The target is an effector-binding domain-containing protein from Bacillota.

Target sequence: MNYQCKIIDEKVTHHVLVIKRTTTIKEMPKVLSECYSRIKGYLNGINEIPVGAPFVAFHNNDVEKLEIEVGMTVRKKIKGHKDIMARDIPGGKKVSCVHVGTYEEIEPNHDTIRRWMEEHNYKPKGVSYEFYVDDPLETVEGEIQTKVVFPLEQEVQ

Starting minibinder sequence: NRSRRLRLLLRLIRFFARRFAWIFWRSMRRKSRKGGEGEEEEEEEEEEIEELEEIFLLLLRAILR

This is the structural model for those sequences.
């Protein structure tokens, strides 16, 4: 009845386009809509399509001043444009937590996962990625997946 | 309680972030597979965005009360 977390060692680097914003919870709908719309418009204008799943990167947990990156993964390295930034999500060791299903109250949350990492002596770099793997309009609710990824720092002795 | 309120706020964000992300992702995927639909598809997207924003604000108000 829970999410599953595991250590992975990703072999590939992911090319992404992101828009960085500082926001509040109240402003999240406007921020998300604007950022995804602008990335969509940019990619359409250069005849490119995204790959994988859309995501939000969280750089802190301050709900009054959330520092996020709204992003999409692309097949190849694409130059940025204005505040649409091109960067890579490097490979390497990460904690990956996947939840499948419809039980809203037991979906992975960042605090529970951070506590799990502390108990297992894993040290995150401080950014977390939330990938929205499945389209809720095209996926049976029992099969909807959310993937939360925490890149890890090198182990300290 | 404040800890419960914070958890509800974070779940609200996740729930709606998925829906917002997929509004635009879905249209990108459809354009790739077929030709663009243009005005009709964008009108449906705008309506979906407006509905989600209304629901989001209502739920946020309930959590913060």
């Amino acid at each position: 009845m829970n999410y599953q977390c595991k250590i992975i060692d990703e072999k590939v680097t992911h090319h992404v386009l992101v828009i960085k914003r500082t926001t509040t919870i109240k402003e999240m709908p406007k921020v998300l809509s604007e950022c995804y719309s602008r990335i969509k418009g940019y990619l359409n204008g250069i005849n490119e399509i995204p790959v994988g799943a859309p995501f939000v990167a969280f750089h802190n947990n301050d709900v009054e001043k959330l520092e996020i990156e709204v992003g999409m993964t692309v097949r190849k390295k694409i130059k940025g444009h204005k505040d649409i930034m091109a960067r890579d999500i490097p490979g390497g060791k990460k904690v990956s937590c996947v939840h499948v299903g419809t039980y809203e109250e037991i979906e992975p949350n960042h605090d529970t996962i951070r506590r799990w990492m502390e108990e297992h002596n894993y040290k995150p770099k401080g950014v977390s990625y939330e990938f929205y793997v499945d389209d809720p309009l095209e996926t049976v609710e029992g099969e909807i997946q959310t993937k939360v990824v925490f890149p890890l720092e090198q182990e300290v002795q | 309680n404040r800890s419960r309120r914070l958890r509800l706020l974070l779940r609200l964000i996740r729930f709606f972030a998925r829906r917002f992300a997929w509004i635009f992702w879905r249209s990108m995927r459809r354009k790739s597979r077929k030709g663009g639909e243009g005005e009709e598809e964008e009108e449906e997207e705008e309506e979906e965005i407006e509905e989600l924003e209304e629901i989001f604000l209502l739920l946020l108000r309930a959590i913060l009360r």

All structures and binding outcomes described here are computed predictions, and none comes from an experiment.

## Variant 1: position 11

With glutamine in place of its Arg11, the binder is predicted to rank alongside the running best, here the starting design. Arginine's packing and backbone hydrogen bond with target Glu105 give way to glancing contacts, so they appear dispensable. The mutation is not kept.

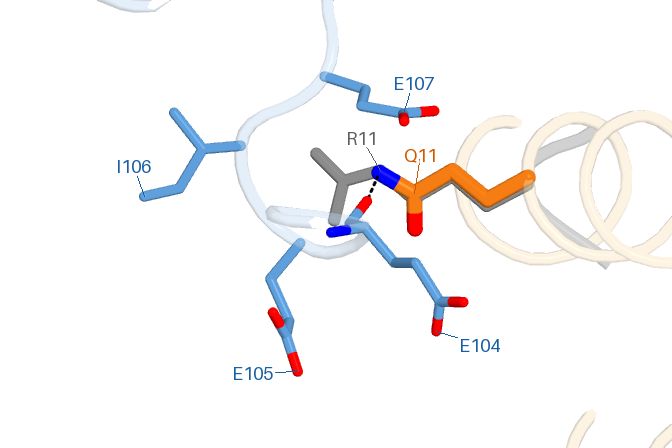
Glutamine (new, orange) replaces binder Arg11 (old, gray) near target residues Glu104 to Glu107 (blue). Each close-up shows one of several predicted models, with close polar atoms joined by dashes; the description keeps to bonds found in a majority of the models.

## Variant 2: positions 18, 24 and 60

The variant with valine in place of both Arg18 and Phe24, and tryptophan in place of Leu60, is predicted to be severely compromised. The original side chains meet target Tyr132, Tyr36 and Ile25, respectively, among others. No reliable bound structure emerges to show which loss matters.

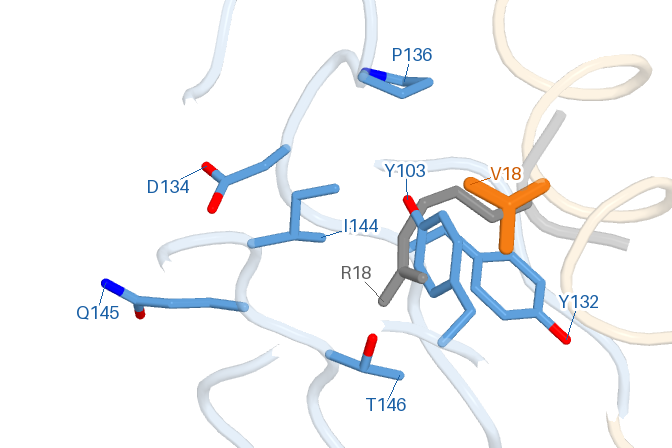
Valine replaces binder Arg18 near target Tyr132, Pro136 and Thr146.

## Variant 3: positions 11, 13 and 20

The variant with isoleucine in place of Arg11, proline in place of Ile13 and tyrosine in place of Phe20 is expected to bind less avidly than the running best. Its placement is uncertain. Proline may disturb the helix where Ile13 rests on target Ile25 and Met28, but its effect is not isolated.

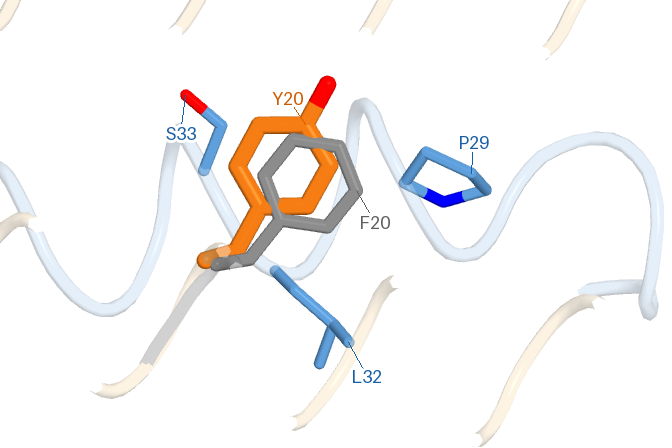
Tyrosine replaces binder Phe20 near target Pro29, Leu32 and Ser33.

## Variant 4: position 17

Between the running best and the variant with tyrosine in place of Ala17, the better predicted binder is the running best, by far. Alanine sits against target Tyr132, where a large ring probably cannot fit, although there is no dependable model of the new complex.

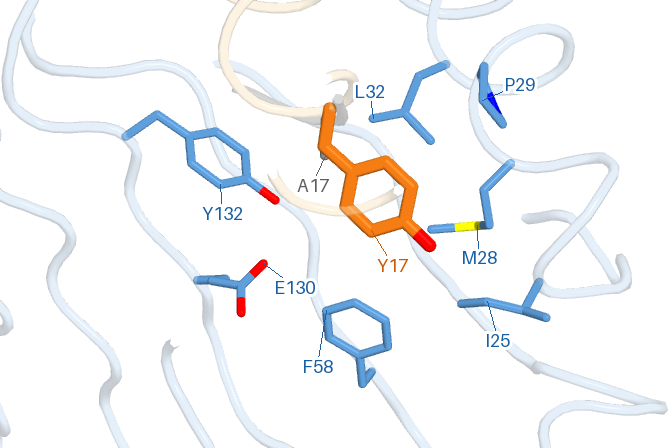
Tyrosine replaces binder Ala17 near target Met28, Leu32 and Tyr132.

## Variant 5: position 20

With isoleucine in place of Phe20, the binder is predicted to rank far above the running best. Isoleucine retains the contacts with target Pro29 and Leu32 and adds Ser33, suggesting that a compact, branched side chain fits this helical surface better than a flat ring. Elsewhere, binder Arg19 gains a salt bridge to target Glu141. This variant becomes the running best.

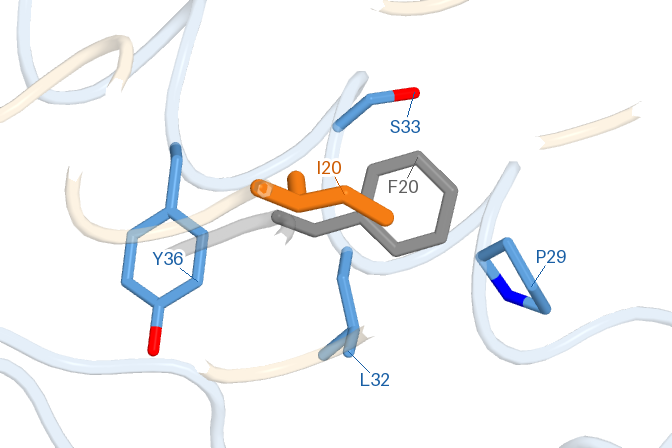
Isoleucine replaces binder Phe20 beside target Pro29, Leu32 and Ser33.

## Variant 6: positions 18, 21 and 53

The variant with tyrosine in place of Arg18, serine in place of Ala21 and aspartate in place of Glu53 is modelled as a weaker binder. Tyrosine preserves most of arginine's contacts. The cost may lie in setting serine's polar hydroxyl against target Tyr36 and Pro54, or in the shorter aspartate losing the hydrogen bond to target Ser33.

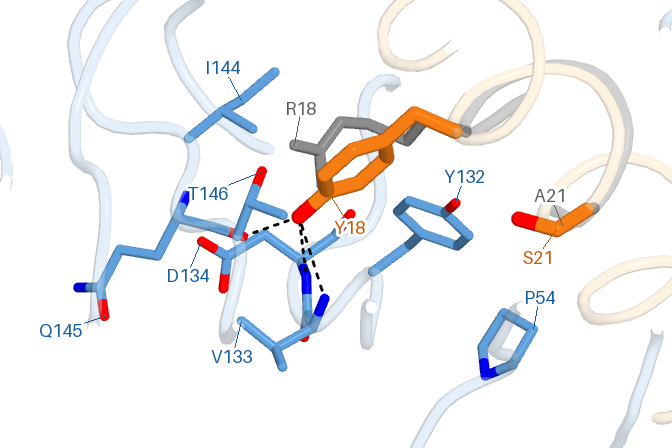
Tyrosine and serine replace binder Arg18 and Ala21 near target Tyr132 and Pro54.

## Variant 7: positions 9, 21 and 24

The variant with serine in place of Leu9, isoleucine in place of Ala21 and leucine in place of Phe24 is expected to bind far less avidly. It cannot be placed reliably. Crowding at target Tyr36 and Pro54 is one possible cause, and lost packing on target Ile25 is another.

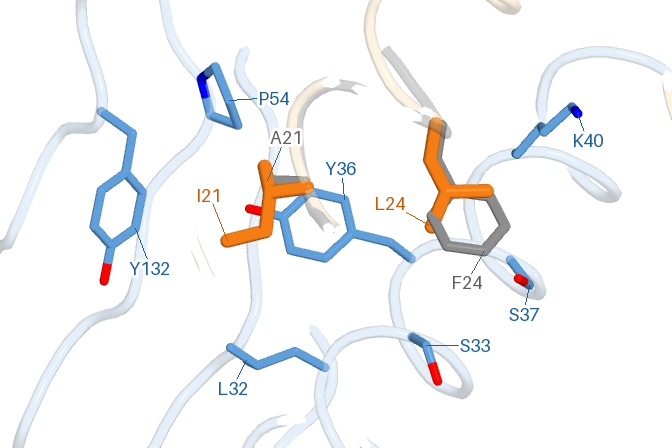
Isoleucine and leucine replace binder Ala21 and Phe24 near target Tyr36 and Pro54.

## Variant 8: positions 9, 11 and 19

Between the running best and the variant with phenylalanine in place of Leu9, tyrosine in place of Arg11 and tryptophan in place of Arg19, predictions favor the running best. All three rings find contacts, but salt bridges from binder Arg19 and Arg14 to target Glu141 and Glu107 disappear. Packing may not repay the lost charge pairing.

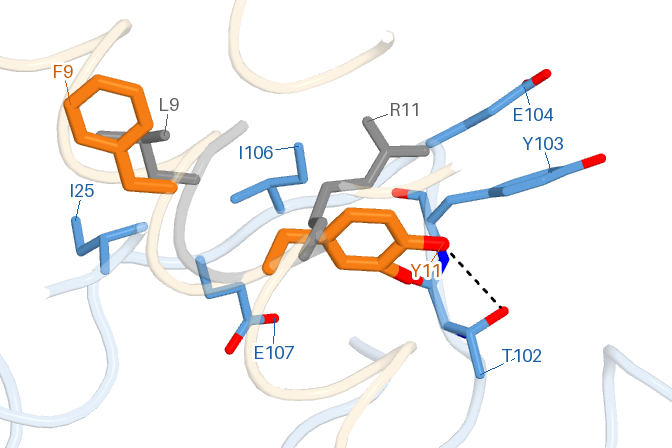
Phenylalanine and tyrosine replace binder Leu9 and Arg11 near target Ile25 and Tyr103.

## Variant 9: position 18

With histidine in place of Arg18, the binder is predicted to rank level with the running best. Histidine still meets target Tyr132 and Pro136 and hydrogen bonds to target Thr146 and the Asp134 backbone. The site seems to need neither arginine's length nor its charge. Arginine stays.

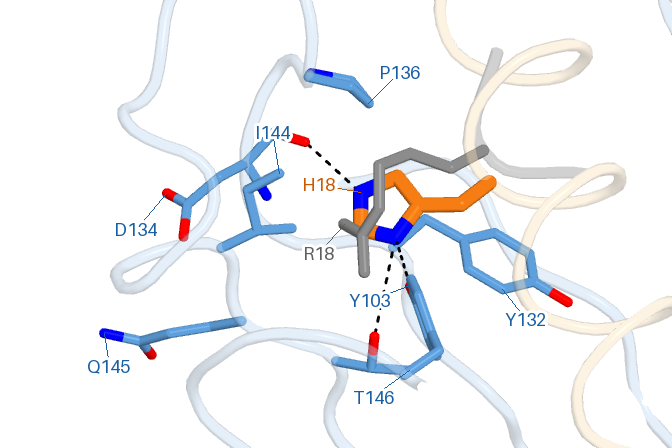
Histidine replaces binder Arg18 among target Tyr132, Asp134, Pro136 and Thr146.

## Variant 10: positions 24, 28 and 45

The variant with tyrosine in place of Phe24 and arginine in place of both Met28 and Glu45 is modelled as equivalent to the running best. Tyrosine preserves the ring's packing, while neither arginine settles on the target. The salt bridge from Glu45 to target Lys40 is lost without evident net cost. Nothing is carried forward.

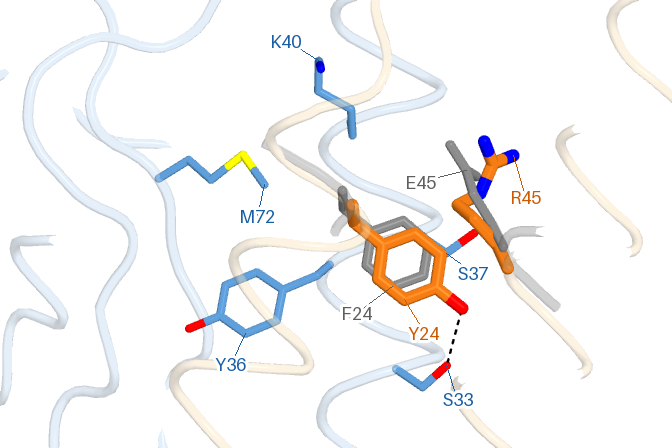
Tyrosine and arginine replace binder Phe24 and Glu45 near target Tyr36 and Lys40.

## Variant 11: position 26

The variant with phenylalanine in place of Arg26 is expected to bind far less avidly than the running best. Arginine pairs with target Asp135 and lies against target Leu137, whereas the uncharged ring only grazes this loop. Binder Arg18 and Arg19 also lose polar contacts, suggesting that Arg26 anchors a wider network.

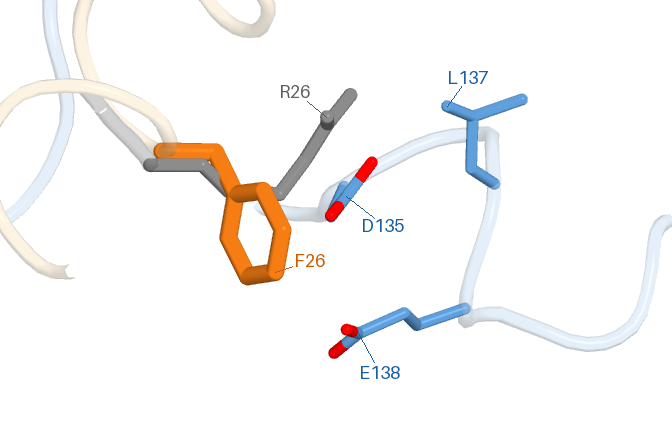
Phenylalanine replaces binder Arg26 near target Asp135, Leu137 and Glu138.

## Variant 12: position 7

Between the running best and the variant with phenylalanine in place of Arg7, neither is predicted to bind better. Arginine has no stable partner, and the ring merely brushes target Glu104 and Asn109, as befits a peripheral position. The running best stands.

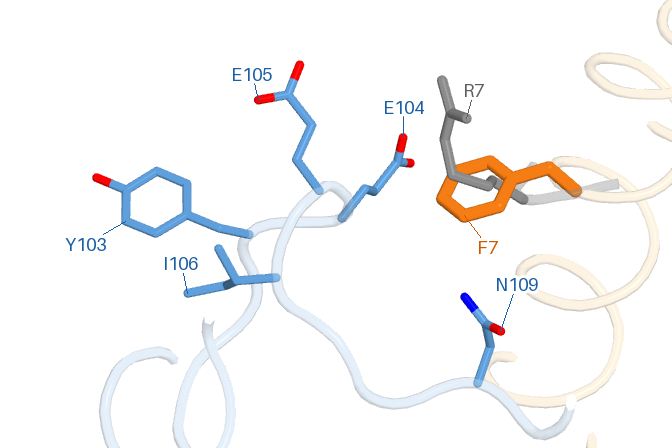
Phenylalanine replaces binder Arg7 near target Glu104 and Asn109.

## Variant 13: positions 11, 24 and 28

With alanine in place of both Arg11 and Met28, and tyrosine in place of Phe24, the binder is predicted to rank above the running best. Ala11 still touches target Tyr103, Tyr24 extends its packing to target Lys40, and Ala28 retains target Lys40 and Pro50. Binder Arg29 newly engages target Ile49 and the Pro50 backbone, perhaps because removing methionine allows a closer approach. No single mutation can be credited, and all three enter the running best.

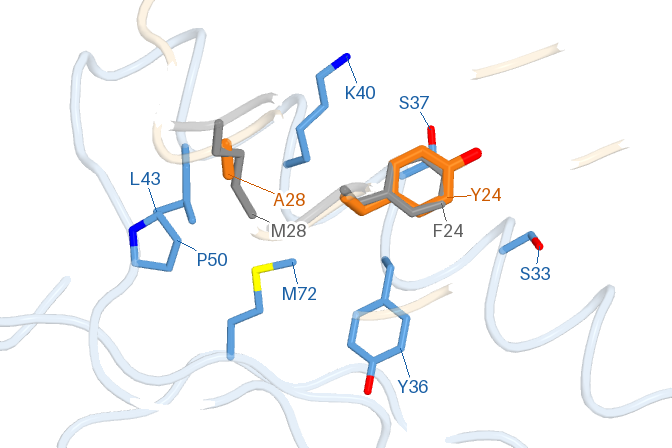
Tyrosine and alanine replace binder Phe24 and Met28 near target Tyr36, Lys40 and Pro50.

## Variant 14: positions 8, 15 and 21

The variant with arginine in place of Leu8, glutamate in place of Phe15 and glycine in place of Ala21 is modelled as an equivalent binder. Arg8 pairs with target Glu105 and Glu15 meets target Tyr103, while glycine gives up most packing on target Tyr36 and Pro54. Gains and losses may cancel, and none of the mutations is kept.

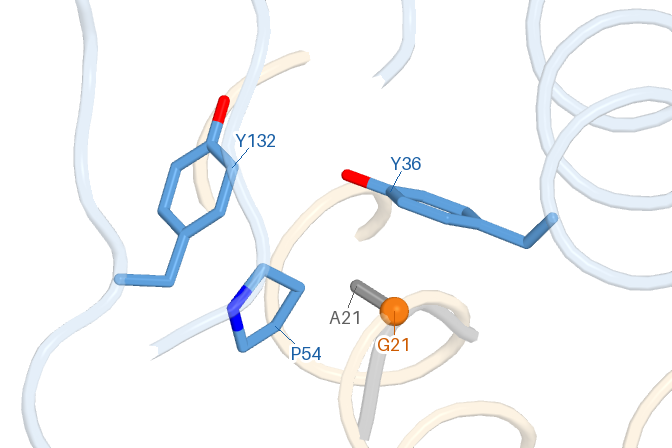
Glycine replaces binder Ala21 near target Tyr36, Pro54 and Tyr132.

## Variant 15: position 20

The variant with methionine in place of Ile20 is expected to bind less avidly than the running best. Methionine touches target Pro29 but loses Leu32 and Ser33. Since phenylalanine also trails isoleucine, shape appears to matter here beyond hydrophobicity.

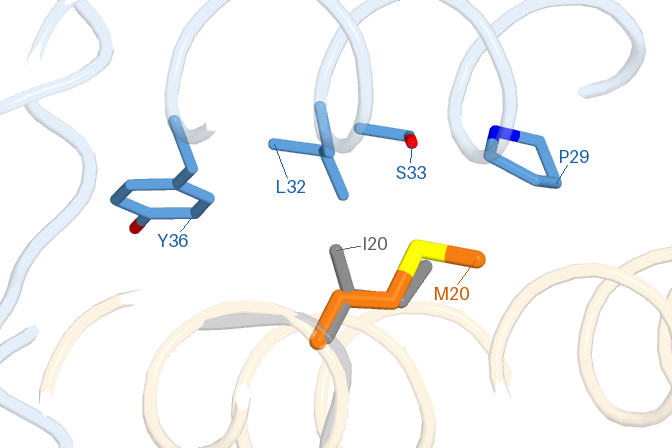
Methionine replaces binder Ile20 near target Pro29, Leu32 and Ser33.

## Variant 16: positions 3, 16 and 18

Between the running best and the variant with glutamate in place of Ser3, leucine in place of Phe16 and histidine in place of Arg18, predictions favor neither. Glu3 pairs with target Arg115, and Leu16 meets target Met28, Pro29 and Leu32. Losses, including position 18's contacts with target Ile144 and Gln145, may offset these gains. The variant is set aside.

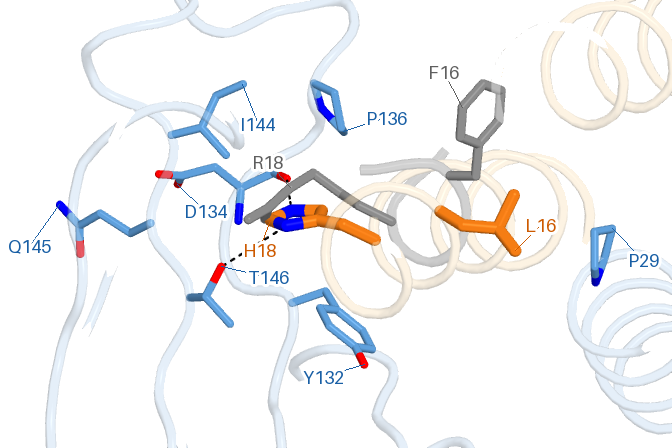
Leucine and histidine replace binder Phe16 and Arg18 near target Pro29 and Tyr132.

## Variant 17: position 25

With histidine in place of Trp25, the binder is predicted to rank alongside the running best. The smaller ring loses target Val51 and Gly52 but still covers target Pro50, Pro54 and Met72, which apparently suffices. Tryptophan stays.

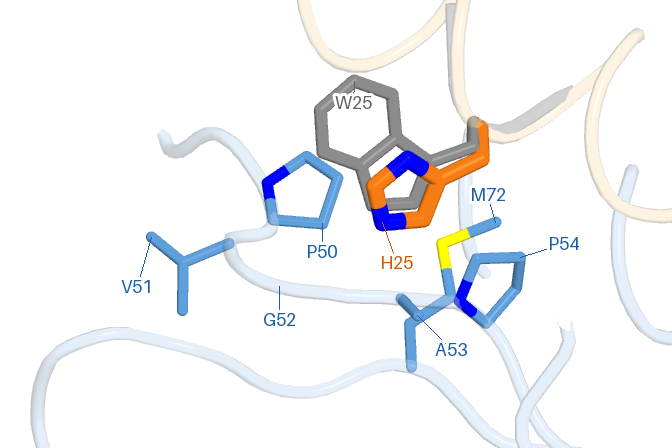
Histidine replaces binder Trp25 beside target Pro50, Pro54 and Met72.

## Variant 18: position 56

The variant with leucine in place of Phe56 is modelled as a compromised binder. From the binder's second helix, phenylalanine spans target Lys26 and Pro29, while leucine reaches only the proline. The broader ring probably covers this patch better.

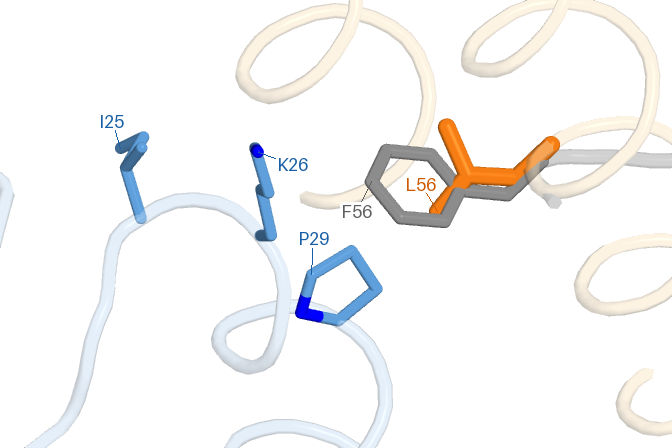
Leucine replaces binder Phe56 near target Ile25, Lys26 and Pro29.

## Variant 19: position 7

The variant with tyrosine in place of Arg7 is expected to bind about as well as the running best. Tyrosine rests on target Glu105, which also gains a salt bridge from binder Arg4. These peripheral contacts seem to add little, and the mutation is not kept.

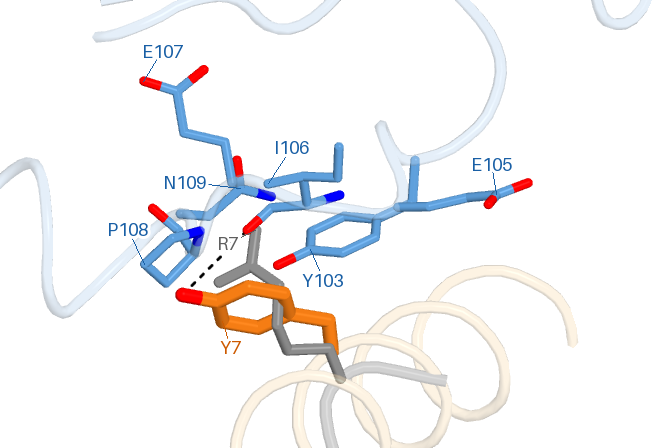
Tyrosine replaces binder Arg7 near target Glu105 and Glu107.

## The resulting design

The best design is variant 13, predicted to bind far better than the start, with a confidently modelled interface. It carries alanine in place of Arg11 and Met28, isoleucine in place of Phe20 and tyrosine in place of Phe24.

Final sequence: NRSRRLRLLLALIRFFARRIAWIYWRSARRKSRKGGEGEEEEEEEEEEIEELEEIFLLLLRAILR

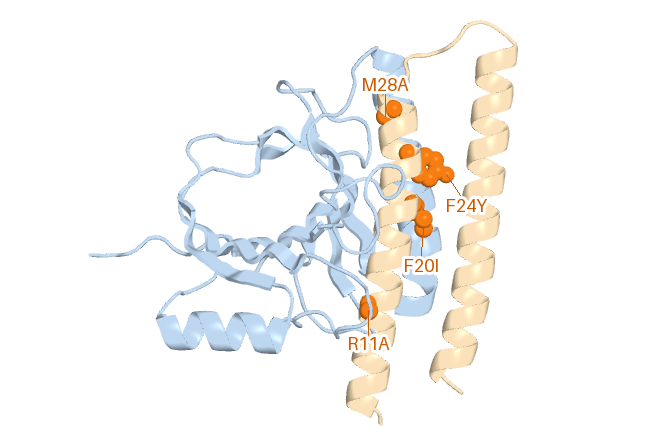
The final complex shows the target in pale blue, the binder in pale orange and the mutated side chains as orange spheres.

The predictions favor a binder whose first helix combines close fit with charge pairing. The clearest preferences are branched isoleucine at 20 against target Pro29, Leu32 and Ser33, small alanine at 17 against target Tyr132, and arginine at 26 opposite target Asp135. On the second helix, they favor phenylalanine at 56.

Binder position 18 accepts hydrogen-bonding arginine or histidine, and 25 accepts tryptophan or histidine. Tyrosine at 24 and alanines at 11 and 28 are favored as a set, while alanine or glycine seems suitable at 21. Binder Arg14, paired with target Glu107 and Glu130, and binder Trp22, lying along target Asp134 to Pro136, look central but are never varied.

The predictions argue against bulk at 17, phenylalanine or methionine at 20, an uncharged ring at 26 and leucine at 56. Less certainly, they disfavor proline at 13 and larger side chains at 21, and they show no benefit from an aromatic ring at peripheral position 7.